The target is a transposase IS30-like helix-turn-helix (HTH) domain-containing protein from Bacillota, and the sequence used here may represent a single domain of it.

Target sequence: MGQKLRYLGPEDRATIERLHNDRAPVALIAEKIGVHPATIYRELRNGYTGAVDKYGFRVYSAKVAQITAERNFQKSRGKRQAAL

The binder is a helical miniprotein of 74 residues.

Starting sequence: NMILNLIKATIAFVEKYEDYFDDPDDHKAILKIKDSLLTIREFYEAGEITDADALREWRYLAMLANMYIGKVTN

Structure prediction before any mutation:
Amino acid sequence: MGQKLRYLGPEDRATIERLHNDRAPVALIAEKIGVHPATIYRELRNGYTGAVDKYGFRVYSAKVAQITAERNFQKSRGKRQAAL
Amino acid sequence: NMILNLIKATIAFVEKYEDYFDDPDDHKAILKIKDSLLTIREFYEAGEITDADALREWRYLAMLANMYIGKVTN
């Protein structure tokens, strides 16, 4: 692992949304974005809407993923403050 | 479990041939395929991905593994 870890931004989430909802495998999405597949699996979980398409695949939304990420960031800040 | 056995068999297939690659880019690629298969196995065993998701991922990675290993097994 000689590559720099990078955070997912809005453009990355849009790419994930398009490819995942077109049923691209996670391995392909991870390659396209330049992250480890585990990062994509965790991102998909954060962005699942709860809906299932007609083929049985869970639907990912970049908007939902962004809301989840912001909520988790605020929890982390609050947890650190409470620990002081 | 048939899906888990498919994933494990493909990992064993990759492990059999992963040291056959002289091209460093191909060697890196086959190791990435193994890492992806190990990741799928872990998430599937933990109940984090569905049967359908695991099969889709396995089908793609098995195809890639066959493509690369075909280059060194003629």

The site on the target spans helices and loops. It includes a largely nonpolar stretch from Pro25 to Leu28, a helical face bearing Ala38, Tyr41 and Arg45, and a loop carrying Phe57 and Arg58. The binder meets it with helix 2, helix 3 and the loop between them. All structures and outcomes described here come from computation, and none rests on a measured affinity. Each step makes one mutation in the current lead, the best design up to that point.

The first step puts lysine in place of Tyr20, and predicted binding is essentially unchanged. Neither side chain makes steady contact with the target from this binder loop. The binder's Tyr60 loses its contact with target Leu28 at no evident cost, and the starting design remains the current lead.

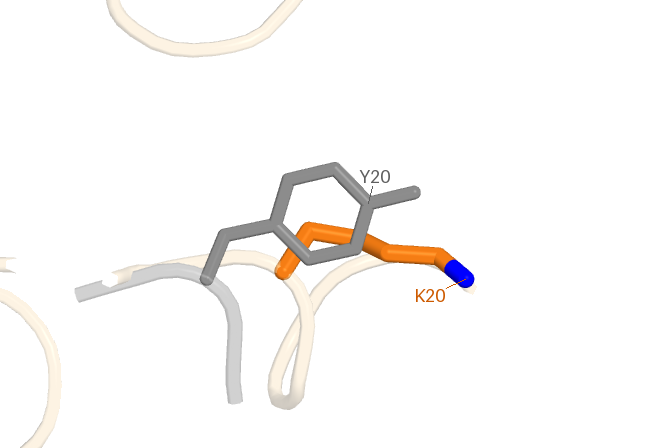
Lysine (orange) in place of Tyr20 (gray), with no target residue, blue in other close-ups, near enough to be drawn. Throughout, dashed lines are the polar contacts of just the one model drawn; some don't hold up in repeat predictions, and the text doesn't count them.

With glutamate in place of Asp53, computed binding goes up sharply. From helix 3, the aspartate only grazes the target's Phe57 and Arg58, whereas glutamate lies against Phe57 and forms a salt bridge with Arg58. The extra methylene probably gives the same negative charge the reach it needs. This variant becomes the current lead.

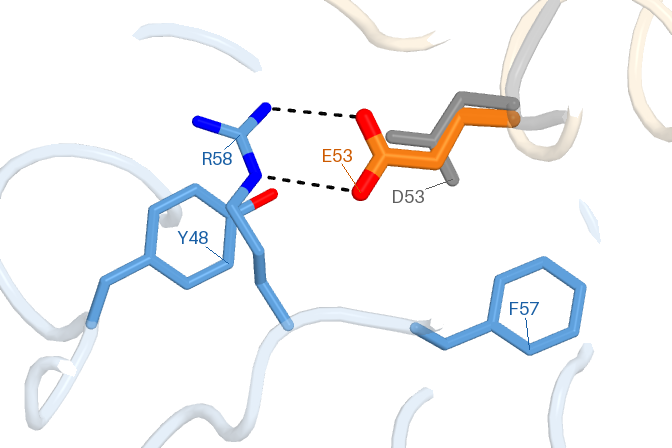
Glutamate in place of Asp53, with target Tyr48, Phe57 and Arg58.

Tryptophan in place of Phe43 scores far below the current lead. Both rings, projecting from helix 2, rest on target Ala38 and Tyr41, but the tryptophan variant docks differently. The larger indole may not fit the original arrangement, and phenylalanine stays.

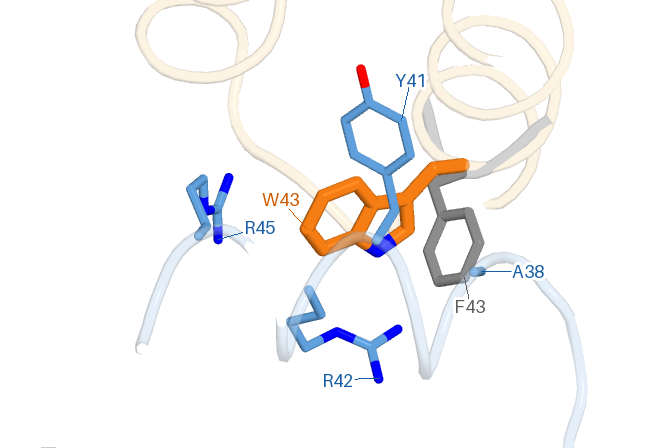
Tryptophan in place of Phe43, with the old binder laid onto the new pose beside target Ala38, Tyr41, Arg42 and Arg45.

Phenylalanine in place of Leu61 is strongly disfavored by the calculation. The leucine, on helix 3, just brushes target Ala27, and with phenylalanine the binder can no longer be placed reliably. A light contact evidently need not mean spare room for a rigid ring, although crowding is only an inference. The mutation is dropped.

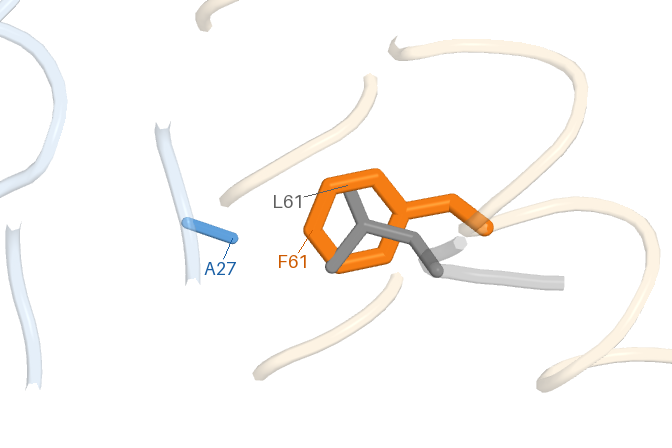
Phenylalanine in place of Leu61, with target Ala27.

The next step puts arginine in place of Glu57, and predicted binding is greatly reduced. This helix 3 glutamate touches target Pro25, Val26 and Tyr41 and hydrogen bonds to the backbone of Val26 and Ala27. Arginine gives no dependable model of the complex, plausibly because its side chain cannot accept hydrogen bonds from backbone NH groups as a carboxylate can. The current lead stands.

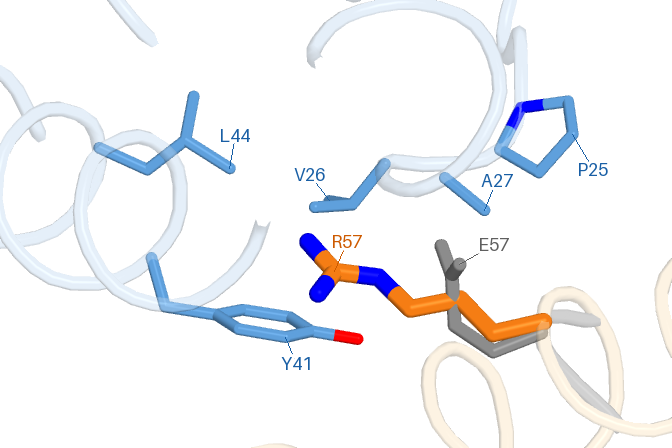
Arginine in place of Glu57, laid onto the earlier pose, with target Pro25, Val26, Ala27, Tyr41 and Leu44.

With valine in place of Ile49, the design is expected to be a much stronger binder. Either residue in this binder loop sits against target Tyr41, so the differences lie elsewhere. Binder Thr39 now reaches target Pro37, binder Phe43 reaches target Arg42, and binder Thr50 hydrogen bonds to the backbone of target Gly56, while binder Glu57 loses touch with Tyr41. Removing one carbon may let the surfaces settle together. Valine is carried forward.

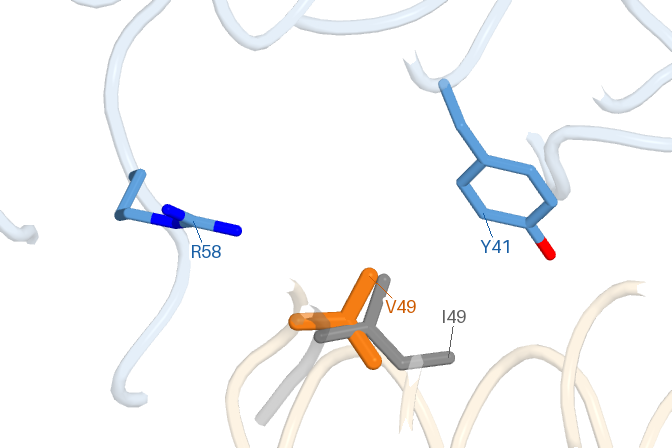
Valine in place of Ile49, with target Tyr41 and Arg58.

Isoleucine in place of Phe43 sends computed binding far down. It keeps the contacts with target Ala38 and Tyr41 but misses Arg42, and the binder adopts another orientation. Since a smaller branched side chain and a larger ring both fare badly, the site seems to suit the particular shape of phenylalanine, which is retained.

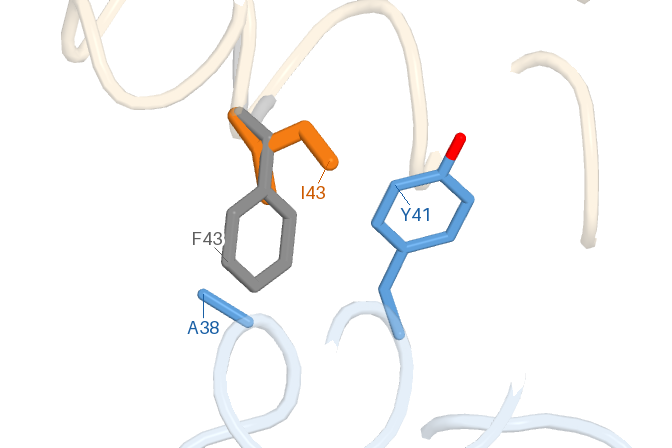
Isoleucine in place of Phe43, with the old binder laid onto the new pose beside target Ala38 and Tyr41.

Aspartate in place of Glu57 scores above the current lead. The shorter acid keeps its packing and backbone hydrogen bond with target Val26, gives up Pro25 and Ala27, and gains a hydrogen bond to Tyr41. Elsewhere, binder Leu61 closes onto target Ala27, while binder Ile40 eases away from Tyr41 and binder Thr50 loses its bond to Gly56. Tying Val26 and Tyr41 together through one short side chain may outweigh these losses. The mutation joins the current lead.

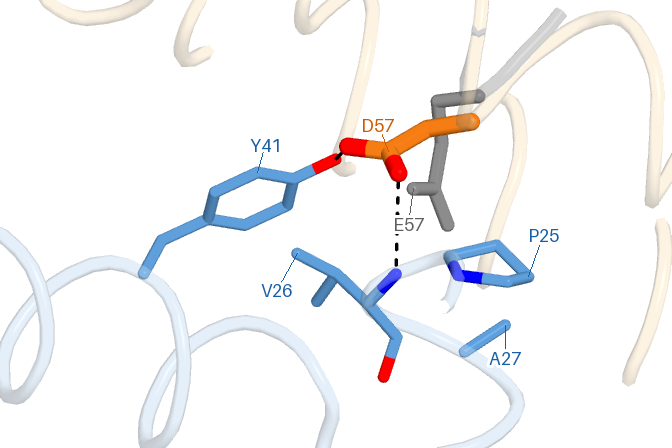
Aspartate in place of Glu57, with target Pro25, Val26, Ala27 and Tyr41.

Tryptophan in place of Ala52 leaves predicted binding about where it was. Both residues contact target Phe57 from helix 3, and the much larger side chain finds no additional partner. Bulk appears to be tolerated here without reward, so alanine stays.

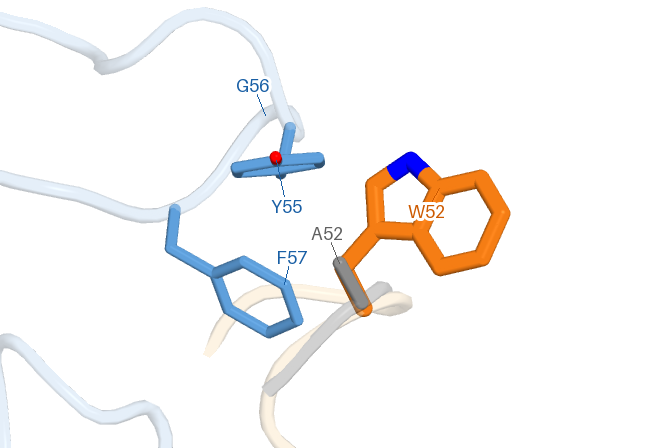
Tryptophan in place of Ala52, with target Tyr55, Gly56 and Phe57.

With tyrosine in place of Glu53, computed binding goes down steeply. Tyrosine preserves the contact with target Phe57 and the hydrogen bond to the Arg58 backbone, and it even adds a hydrogen bond to target His20. However, the salt bridge to Arg58 disappears, and the binder's Glu48 and Thr50 also lose their hold on that arginine. These interactions seem to matter more than the new ones, and glutamate is kept.

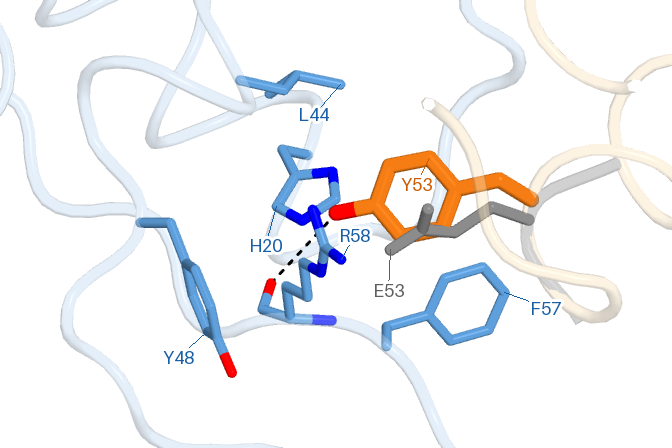
Tyrosine in place of Glu53, with target His20, Leu44, Tyr48, Phe57 and Arg58.

Threonine in place of Val49 scores about level with the current lead. It rests against target Tyr41 as valine does, and binder Ile40 regains its packing against that ring. Threonine and valine are similar in shape and both smaller than isoleucine, which suggests that size matters more here than polarity. Valine remains.

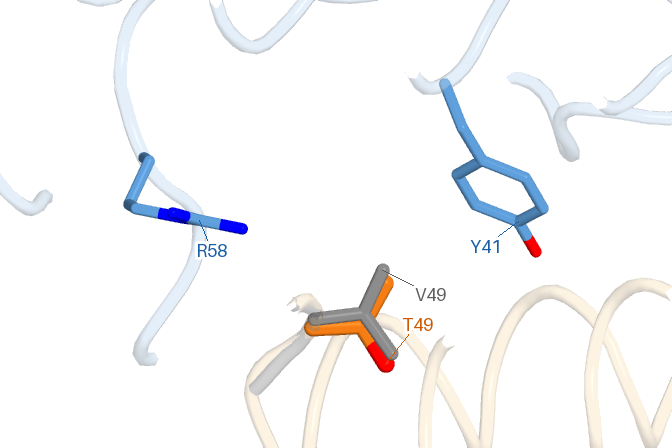
Threonine in place of Val49, with target Tyr41 and Arg58.

Valine in place of Asp57 is expected to give a far weaker binder. Its side chain cannot make the hydrogen bonds that aspartate forms with the target's Val26 backbone and Tyr41, and no trustworthy docking emerges. Compact size alone seems insufficient, and the mutation is set aside.

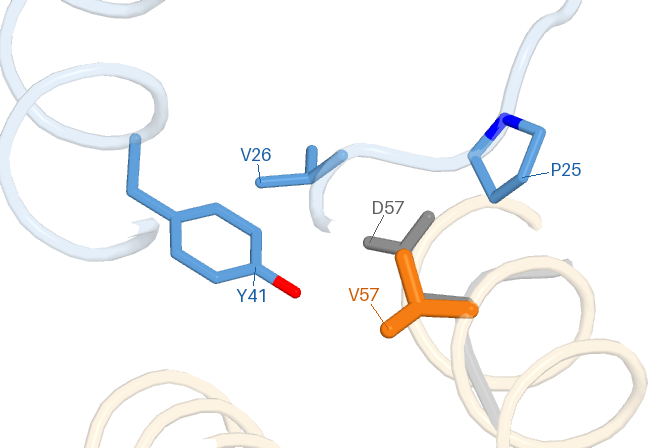
Valine in place of Asp57, laid onto the earlier pose, with target Pro25, Val26 and Tyr41.

Tryptophan in place of Asp57 is heavily disfavored by the calculation. The binder's placement is too uncertain for new contacts to be read. Arginine, valine and tryptophan differ widely, but all lack a carboxylate, which points to a need for a hydrogen bond acceptor facing the target backbone at Val26. Aspartate stays.

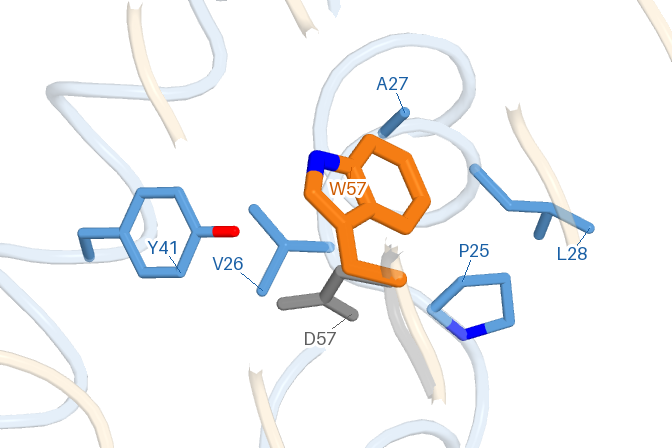
Tryptophan in place of Asp57, laid onto the earlier pose, with target Pro25 to Leu28 and Tyr41.

With arginine in place of Glu48, predicted binding is much reduced. This loop glutamate forms a salt bridge with target Arg45 and a backbone hydrogen bond to Arg58. Arginine pairs with target Glu31 instead, and the binder shifts, parting its Phe43 from target Arg42 and breaking the salt bridge between its Glu53 and Arg58. Reversing a charge beside an arginine-rich surface probably drives the shift, and the variant is discarded.

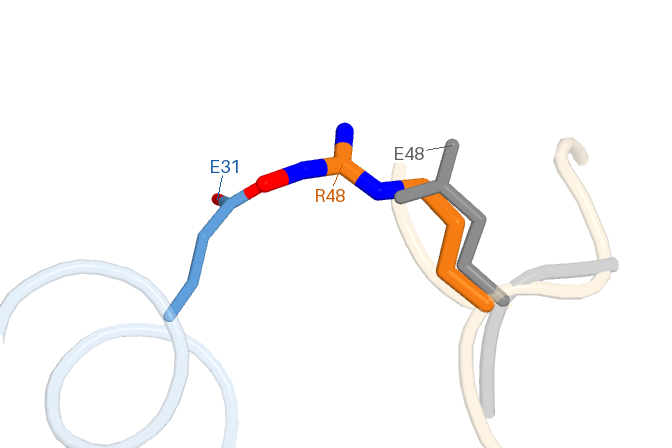
Arginine in place of Glu48, with the old binder laid onto the new pose beside target Glu31.

Valine in place of Ile40 makes little difference to computed binding. Either side chain on helix 2 only skims target Tyr41, so there is probably little to lose by trimming it. The current lead keeps isoleucine.

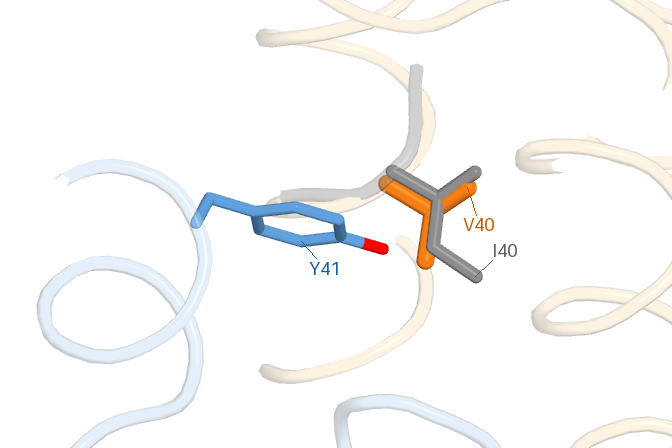
Valine in place of Ile40, with target Tyr41.

Threonine in place of Asp35 is neither favored nor disfavored by the calculation. At this helix 2 position, a hydrogen bond to target His36 gives way to simple packing, and binder Thr39 loses its contact with the same histidine. The hydrogen bond appears dispensable, but the mutation is not adopted.

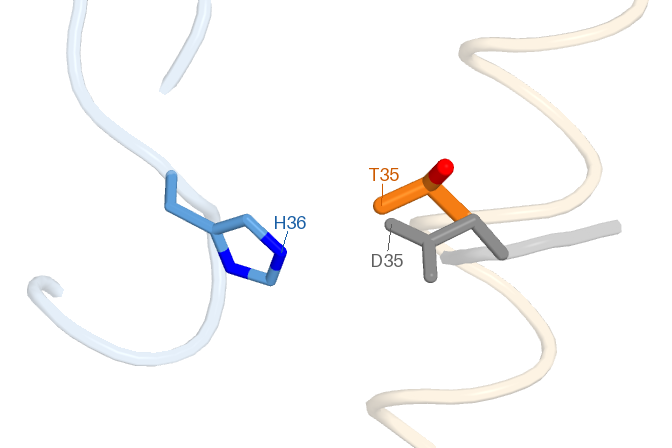
Threonine in place of Asp35, with target His36.

The best design overall carries valine in place of Ile49, glutamate in place of Asp53 and aspartate in place of Glu57. Its interface is modelled with confidence, and its predicted binding is greatly improved over the start.

Final sequence: NMILNLIKATIAFVEKYEDYFDDPDDHKAILKIKDSLLTIREFYEAGEVTDAEALRDWRYLAMLANMYIGKVTN

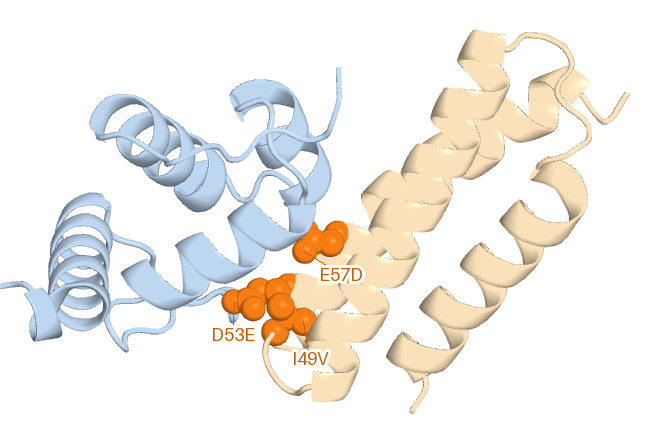
The final complex, with the target in pale blue, the binder in pale orange and the side chains that differ from the start as orange spheres.

Against this target, the predictions favor a binder with well-placed acids and closely fitted nonpolar groups. Binder position 57 calls for a carboxylate, preferably aspartate, to engage the target's Val26 backbone and Tyr41. Position 53 does best with the longer glutamate, which reaches target Arg58, and glutamate at 48 complements target Arg45. Around target Tyr41, the preferred binder residues are phenylalanine at 43 and a small branched side chain, valine or threonine, at 49. Binder positions 20, 35, 40 and 52 accept the mutations tried without gain. The predictions argue against removing the acid at 53 or 57, reversing the charge at 48, exchanging Phe43 for tryptophan or isoleucine, and enlarging Leu61 to phenylalanine.